Researcher: The site on our target, the transcriptional repressor LexA from Bacillota, mixes aromatic rings with charged and amide side chains along a helix and a neighbouring loop. How does a nanobody cover the greasy parts while satisfying the polar ones?

The target is: MYSNLYYKQVEILNFIKYSTNENGYSPSIREIAKGVNLNSSSTVFCHLKKLEKLGYIKRKPNQPRSIIVLD

The starting nanobody is: QVQLQESGGGLVQAGGSLRLSCTTSGFASNAAITSWFRQAPGEEREFVGAITWFGGKTYYADSVKGRFTISRDNAKNTFYLQMNSLKTEDTAVYYCAASILYRSSTSDESEYDYWGQGTQVTVSS

Here is the predicted structure of the unmutated complex.
Amino acid sequence: MYSNLYYKQVEILNFIKYSTNENGYSPSIREIAKGVNLNSSSTVFCHLKKLEKLGYIKRKPNQPRSIIVLD
Amino acid sequence: QVQLQESGGGLVQAGGSLRLSCTTSGFASNAAITSWFRQAPGEEREFVGAITWFGGKTYYADSVKGRFTISRDNAKNTFYLQMNSLKTEDTAVYYCAASILYRSSTSDESEYDYWGQGTQVTVSS
Repeated sequence: MYSNLYYKQVEILNFIKYSTNENGYSPSIREIAKGVNLNSSSTVFCHLKKLEKLGYIKRKPNQPRSIIVLD
Repeated sequence: QVQLQESGGGLVQAGGSLRLSCTTSGFASNAAITSWFRQAPGEEREFVGAITWFGGKTYYADSVKGRFTISRDNAKNTFYLQMNSLKTEDTAVYYCAASILYRSSTSDESEYDYWGQGTQVTVSS
């Protein structure tokens, strides 16, 4: 249970970093879902909230492409 | 538990070919970047090449570009270094390495979290 969530969170974090490096701007939630093979933007959103609570990212509510990875 | 293990090293004649394998376990099997480095006796460890998980982009040191190819087989948790047109200068201990998190620099060895033990490649003239 926890290992699957941990792996997917790491995968999402890596996709955001990769995509931002390639494009020069952060990916949308829909792009993240496609990039990590999740069918649901709401599932991605739940993972993003957990990552934000844990301090790995920041985002602005209701602002697309606002995700910043915190190192 | 994260492990990387190289295999496939050995003795080969100049002009020949050799394929190295790096088998991964744990988070290294989903590493954002996997790479090969090498170290000849008395020299610093040098970057050979890397491949990214997303996009499958490959990067190579100038000294091996066109001769070496990195590939990844996610079903086998293994990535490879295909070495063609080998030269005596390619003689070294070859190490595989993995960065769990994506980094924009692929050639900086300090960015890699996990390392294999190394496998000897010896190219005879």

Modeller: Every structure and effect here comes from a computed prediction of the interface, not from measurement. Numbering runs sequentially along each chain rather than following an antibody scheme, and all edits are on the nanobody.

Researcher: Take Phe54Asn/Tyr102Val. In CDR2, Phe54 lies against target Glu11, Asn14, Phe15 and Tyr18. In CDR3, Tyr102 contacts target Lys17, Tyr18 and Asn21, hydrogen bonding to Asn21 and, through its backbone, to Asn14.

Modeller: This variant is predicted to bind far worse than the start, and it has no reliable placement on the target. Removing two rings probably strips away much of the buried surface, though their effects cannot be separated.

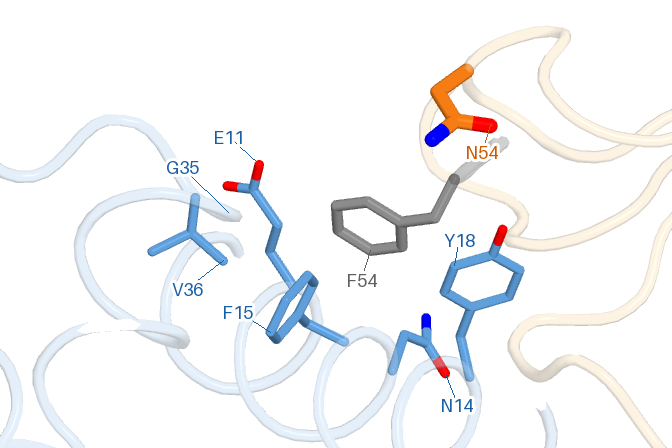
Phe54Asn laid onto the earlier pose near target Glu11, Asn14, Phe15 and Tyr18, with the old side chain gray, the new orange and target residues blue. Throughout, dashed lines are the polar contacts of just the one model drawn; the description keeps to bonds found in a majority of the models.

Researcher: What about Gly26Trp/Lys57Pro? Gly26 in CDR1 grazes target Tyr7, and Lys57 in CDR2 forms a salt bridge with target Glu22.

Modeller: The pair is predicted to be severely damaging, leaving the binding geometry uncertain. Proline cannot keep the salt bridge, and either edit could distort its loop.

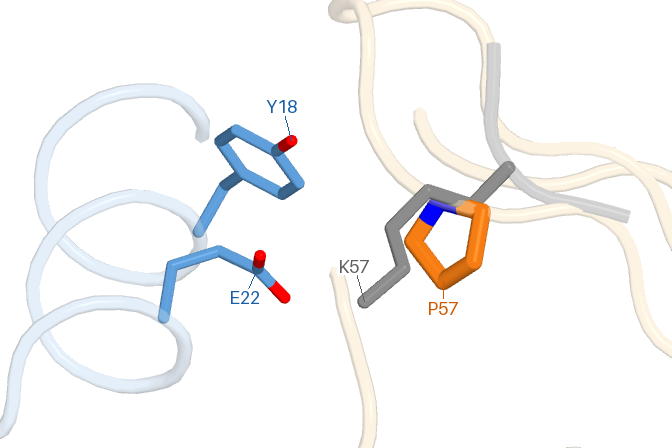
Lys57Pro laid onto the earlier pose near target Tyr18 and Glu22.

Researcher: And Asn30His? This CDR1 asparagine only brushes target Tyr7.

Modeller: That variant is predicted to bind more tightly and becomes the running best. His30 rests on Tyr7 and hydrogen bonds to target Glu11, while binder Phe27 gains target Tyr2 and Val10, although CDR2 loses some packing. A polar ring plausibly suits a spot between an aromatic residue and an acid.

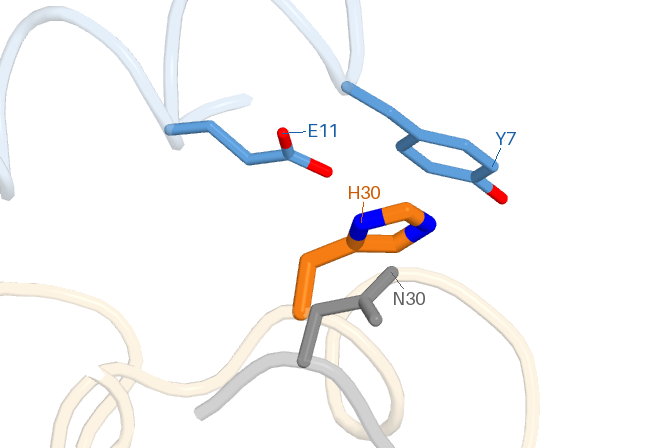
Asn30His beside target Tyr7 and Glu11.

Researcher: Phe27 in CDR1 now covers target Tyr2, Tyr7 and Val10. What does Phe27Asp do?

Modeller: It is predicted to be tolerated, with no gain, so Phe27 stays. Asp27 hydrogen bonds to Tyr7, and binder His30 loses its bond to target Glu11. New packing by binder Phe54 and Tyr102 may compensate.

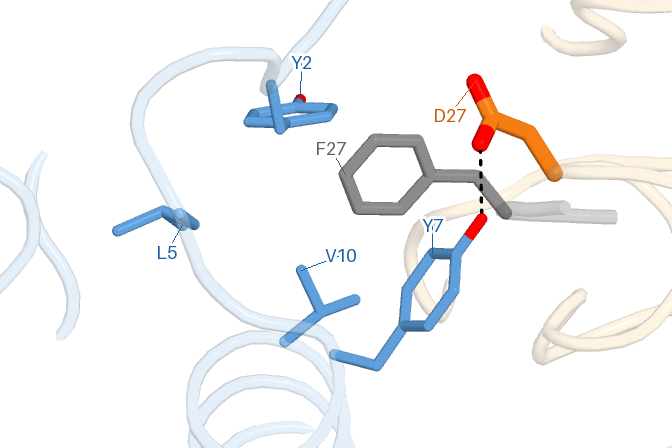
Phe27Asp among target Tyr2, Leu5, Tyr7 and Val10.

Researcher: How about Trp53Phe/Ser99Ala? Trp53 in CDR2 hardly reaches target Glu11, and Ser99 in CDR3 has no consistent partner on the target.

Modeller: Together they are predicted to be advantageous, and both carry forward. Binder Phe53 and Phe54 settle against Glu11, Phe27 reaches target Leu5, and Ile100 reaches target Val10. Ala99 still lacks a partner. The smaller ring may fit more closely, but an indirect effect of alanine is also possible.

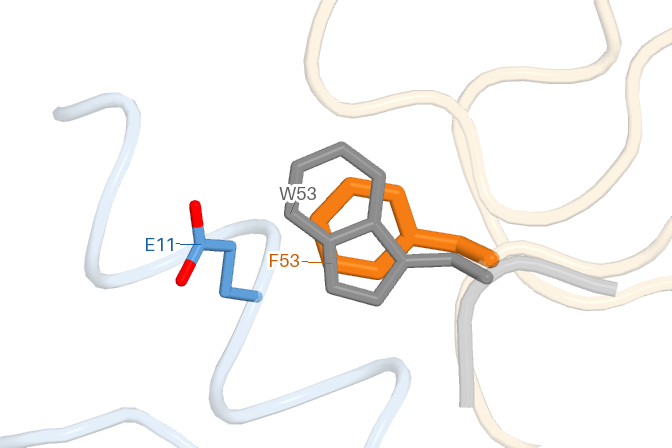
Trp53Phe beside target Glu11.

Researcher: Consider Leu101Met/Tyr102Asn. Leu101 in CDR3 touches target Tyr2 and Leu13, while Tyr102 lies on target Lys17 and Tyr18 with both its hydrogen bonds intact.

Modeller: Predicted binding is about the same, and the running best stands. Met101 keeps leucine's partners and adds target Asn14. Asn102 gives up the ring's packing but makes backbone hydrogen bonds to Asn14 and Lys17, so gains and losses may cancel.

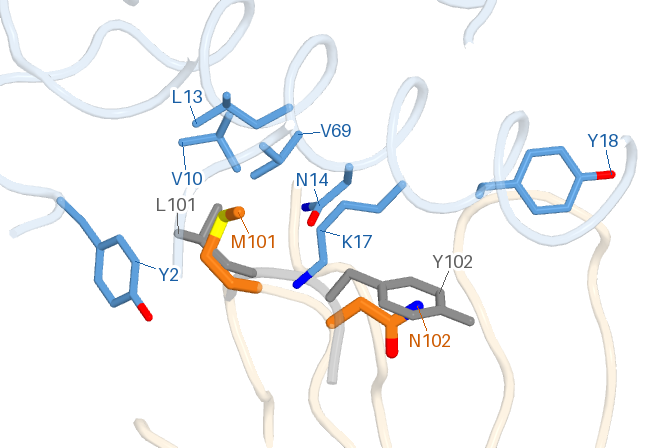
Leu101Met/Tyr102Asn near target Tyr2, Leu13, Asn14, Lys17 and Tyr18.

Researcher: What of Ile100Phe? The isoleucine sits against target Tyr2 and Val10, with its backbone bonded to target Asn14.

Modeller: It is predicted to bind far more weakly. The backbone bond survives, but both packing contacts go, and binder Phe27 and Asp113 also lose Tyr2. The ring is probably too bulky for this space.

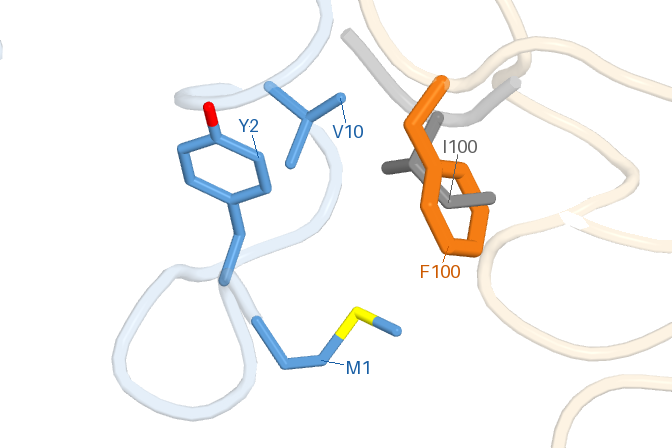
Ile100Phe near target Met1, Tyr2 and Val10.

Researcher: And Phe27Ile/Ala32Ser? Phe27 spans target Tyr2, Leu5, Tyr7 and Val10, and Ala32 in CDR1 meets target Asn14.

Modeller: These edits are predicted to be tolerated but are not kept. Ile27 loses only Leu5, and Ser32 still meets Asn14. Isoleucine apparently covers enough of the nonpolar patch.

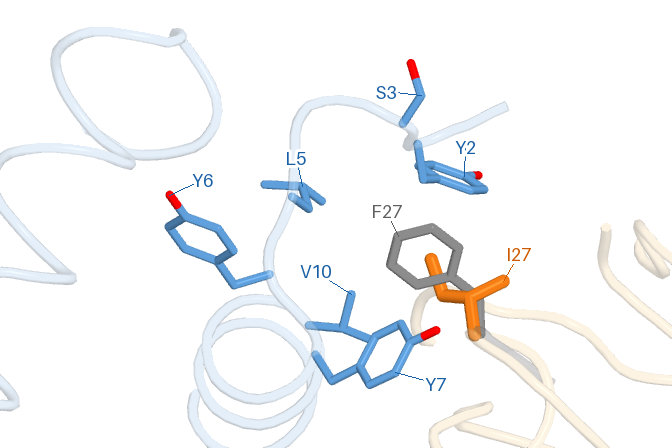
Phe27Ile among target Tyr2, Leu5, Tyr7 and Val10.

Researcher: What happens with Gly26Asn/Phe27Val/Ala31Gln/Tyr102Asp? Gly26 and Ala31 in CDR1 skim target Tyr7 and Asn14 respectively, Phe27 covers that nonpolar patch, and Tyr102 lies on target Lys17 and Tyr18.

Modeller: Binding is predicted to be far worse. Asn26 still skims Tyr7, but Val27 and Gln31 hold no lasting contact. Asp102 touches Lys17 and makes backbone bonds to it and Asn14, losing target Tyr18 and Asn21. Thinner packing at both ends of the site may be responsible, as may losing the glycine.

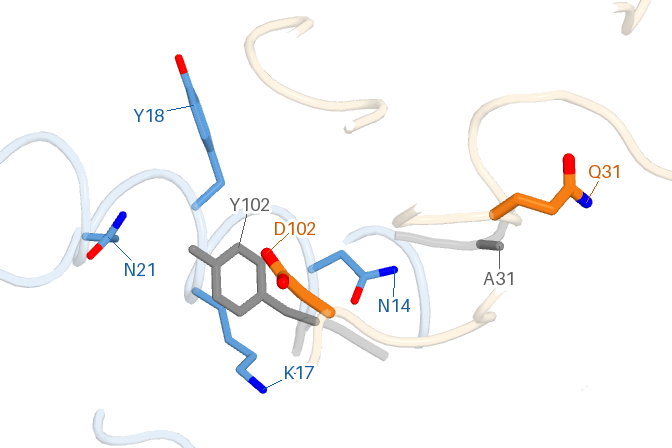
Tyr102Asp and Ala31Gln near target Asn14, Lys17, Tyr18 and Asn21.

Researcher: How does Gly26Ser/Ala32Val fare? The glycine is at the edge of target Tyr7, and the alanine against target Asn14.

Modeller: It is predicted to be very damaging, with no dependable pose from which to read contacts. Branched valine might crowd Asn14, or the loop might need glycine's backbone freedom.

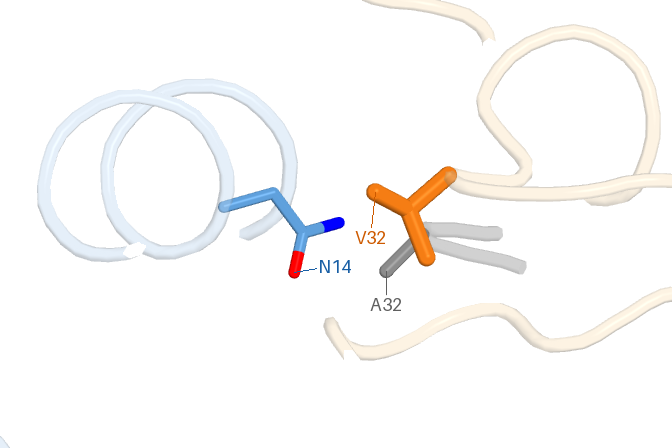
Ala32Val beside target Asn14.

Researcher: Take His30Asn/Thr52Leu/Phe53Arg/Glu111Asp. His30 engages target Tyr7 and Glu11, and Phe53 rests on Glu11. Neither Thr52 in CDR2 nor Glu111 in CDR3 reliably touches the target.

Modeller: This variant is predicted to bind much more weakly. Leu52 reaches target Tyr18, and Asn30 touches Tyr7 and bonds to its backbone. However, Arg53 scarcely meets Glu11, and binder positions 30 and 54 lose it. Uncovering that glutamate is a plausible cause.

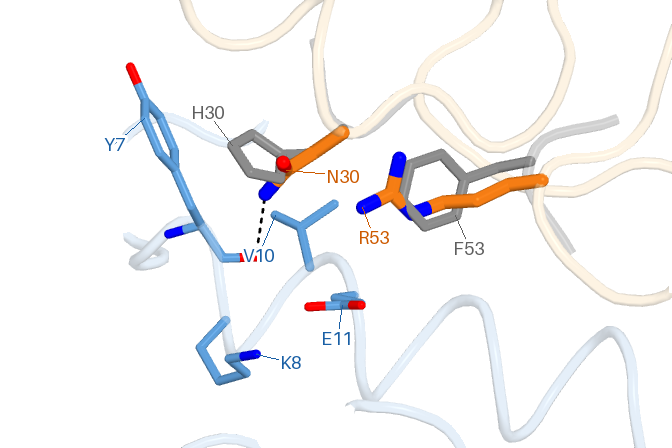
His30Asn and Phe53Arg near target Tyr7, Lys8, Val10 and Glu11.

Researcher: What about Phe53Arg/Thr106Val? Phe53 lies on target Glu11, while Thr106 in CDR3 has no regular target contact.

Modeller: The pair is predicted to bind worse. Arg53 forms a salt bridge with Glu11, but binder Phe54 loses its packing there, and Val106 adds no contact. The charge pair probably fails to repay the lost packing and the cost of shedding water.

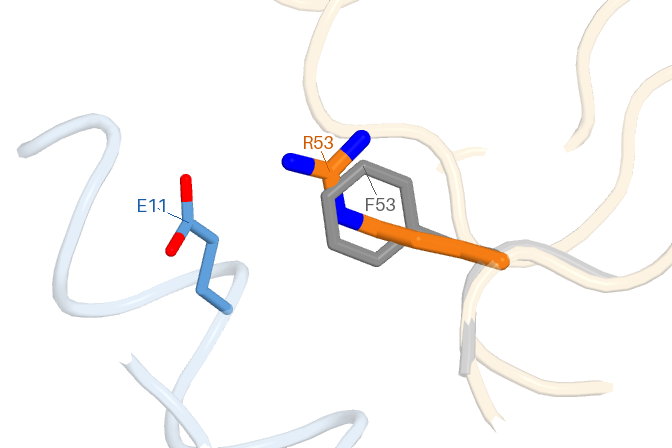
Phe53Arg beside target Glu11.

Researcher: And Phe53Asn/Tyr102Val, replacing the ring on target Glu11 and the one on target Lys17 and Tyr18?

Modeller: Weaker binding is predicted. Neither Asn53 nor its neighbour Phe54 holds Glu11. Val102 keeps the backbone bond and touches target Asn14 and Lys17, but misses Tyr18. This again suggests that Phe53 helps seat Phe54, though valine may share the blame.

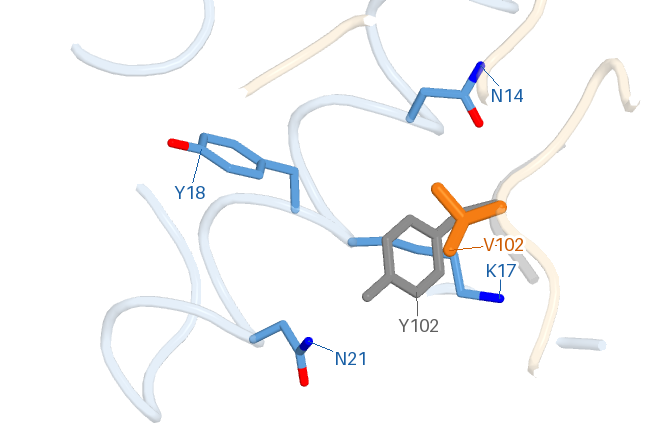
Tyr102Val near target Asn14, Lys17, Tyr18 and Asn21.

Researcher: Ala32Tyr enlarges the methyl group that touches target Asn14. What follows?

Modeller: It is predicted to be tolerated, leaving the running best unchanged. Tyr32 still touches Asn14, binder Phe54 gains target Val36, and binder Tyr114 replaces Asp113 against target Tyr2. Size alone therefore seems unlikely to explain the earlier result involving Val32.

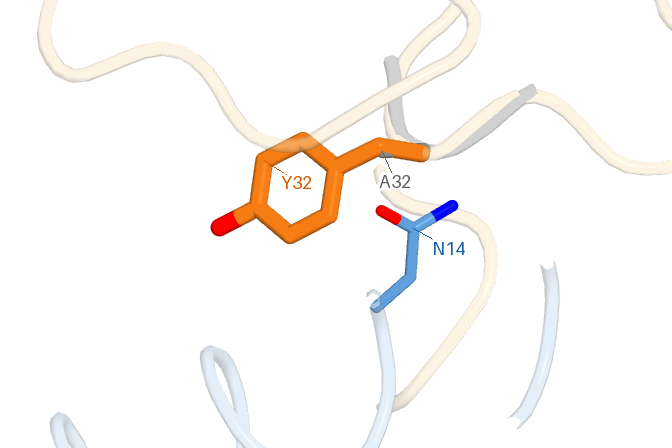
Ala32Tyr beside target Asn14.

Researcher: Consider Thr52Leu/Ile100Val/Tyr102Phe/Arg103Ser. Thr52 lacks a stable contact, Ile100 touches target Tyr2 and Val10, Tyr102 engages target Asn14, Lys17, Tyr18 and Asn21, and Arg103 in CDR3 hydrogen bonds to target Tyr2.

Modeller: The combination is predicted to bind better, and all four edits join the running best. Leu52 lies on Tyr18. Phe102 lacks the hydroxyl but packs along Asn14, Lys17, Tyr18 and Asn21, with backbone bonds to the first two. Val100 keeps Tyr2 and its backbone bond while losing Val10. Ser103 disengages, binder Tyr114 bonds to Tyr2 instead, and Phe54 gains target Val36. Broader nonpolar cover around Tyr18 may explain the gain, but no edit is isolated.

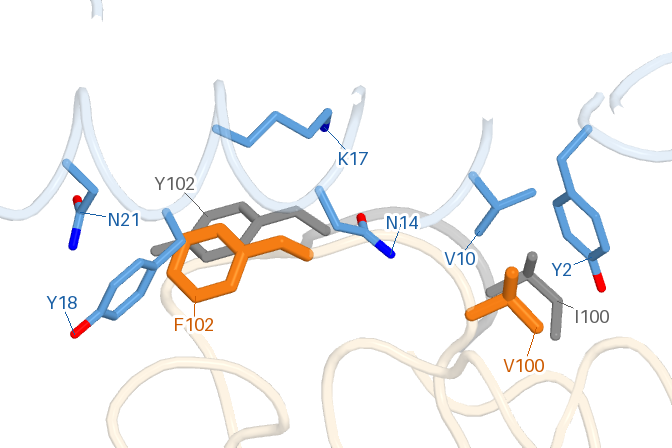
Tyr102Phe and Ile100Val near target Tyr2, Val10, Asn14, Lys17, Tyr18 and Asn21.

Researcher: What about Phe54Tyr/Gly55Ile? Phe54 now contacts target Glu11, Asn14, Phe15, Tyr18 and Val36, and neighbouring Gly55 just brushes Tyr18.

Modeller: That is predicted to be strongly damaging. Ile55 rests on Tyr18, but Tyr54 retains only Glu11, to which it hydrogen bonds. Either the added hydroxyl or the bulkier neighbour could displace the ring.

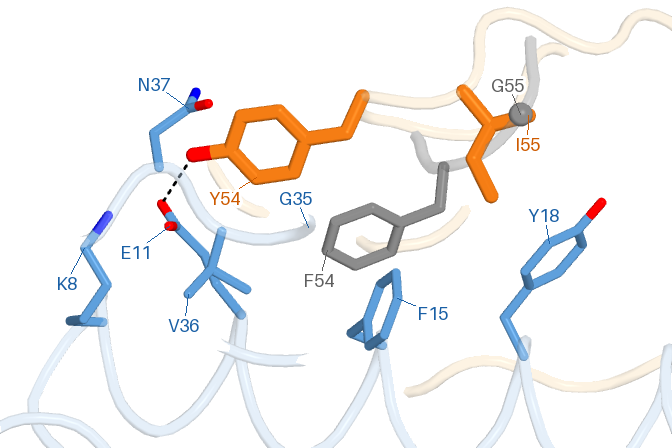
Phe54Tyr/Gly55Ile near target Glu11, Phe15, Tyr18 and Val36.

Researcher: And Gly26Val/Leu52Trp/Phe54Arg/Phe102Asp? Gly26 grazes target Tyr7, while the other three all contact target Tyr18, with both rings also on target Asn14.

Modeller: Far weaker binding is predicted, and no trustworthy arrangement emerges. Replacing two packed rings with charges probably disrupts the core of the interface, though the other edits may contribute.

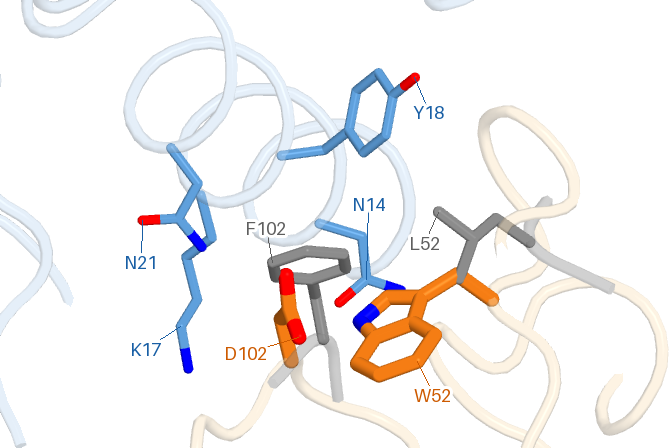
Phe102Asp and Leu52Trp near target Asn14, Lys17, Tyr18 and Asn21.

Researcher: What does His30Gly do? The histidine lies on target Tyr7 and hydrogen bonds to target Glu11.

Modeller: On its own, it is predicted to be highly damaging. Gly30 hardly reaches Tyr7, binder Phe27 loses target Tyr2 and Ser3, and binder Val100 also loses Tyr2. Histidine seems to position its neighbours as well as making its own contacts.

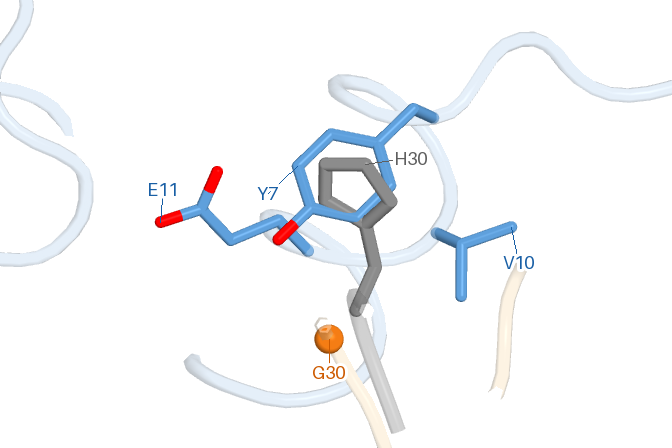
His30Gly near target Tyr7, Val10 and Glu11.

Researcher: Which design is best overall?

Modeller: The one carrying Asn30His/Thr52Leu/Trp53Phe/Ser99Ala/Ile100Val/Tyr102Phe/Arg103Ser. It is predicted to bind far better than the start, with a confidently modelled interface.

Its sequence is: QVQLQESGGGLVQAGGSLRLSCTTSGFASHAAITSWFRQAPGEEREFVGAILFFGGKTYYADSVKGRFTISRDNAKNTFYLQMNSLKTEDTAVYYCAAAVLFSSSTSDESEYDYWGQGTQVTVSS

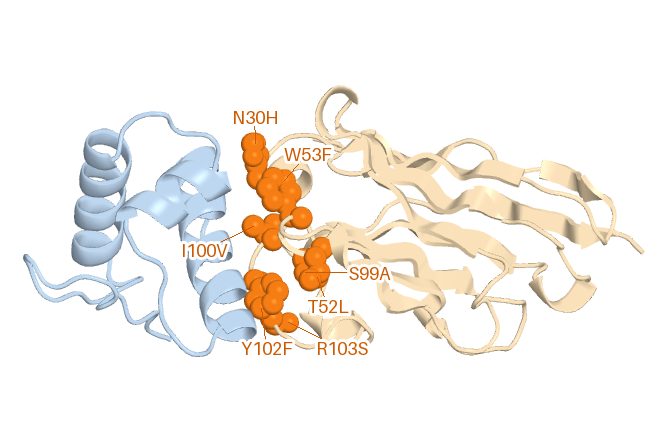
The whole final complex, with the target pale blue, the binder pale orange and side chains that differ from the start as orange spheres.

Researcher: So what does this target want from a binder?

Modeller: The predictions favor close packing along the helix, with backbone hydrogen bonds from binder positions 100 and 102 to target Asn14. The clearest single preference is histidine at 30, between target Tyr7 and Glu11. Combined edits point to phenylalanine at 53 and 54, over target Glu11 and toward Phe15. They also suggest leucine at 52 and phenylalanine at 102 around target Tyr18, although Asn102 is tolerated alongside Met101. Position 100 suits isoleucine or valine against target Tyr2, while 27 and 32 accept quite different side chains.

The predictions disfavor phenylalanine at 100 and glycine at 30. Variants that replace Gly26 or Phe54, put arginine or asparagine at 53, or put aspartate or valine at 102 are also predicted to bind worse, though each carries other edits. On this surface, a new salt bridge or hydrogen bond is not a dependable substitute for lost packing.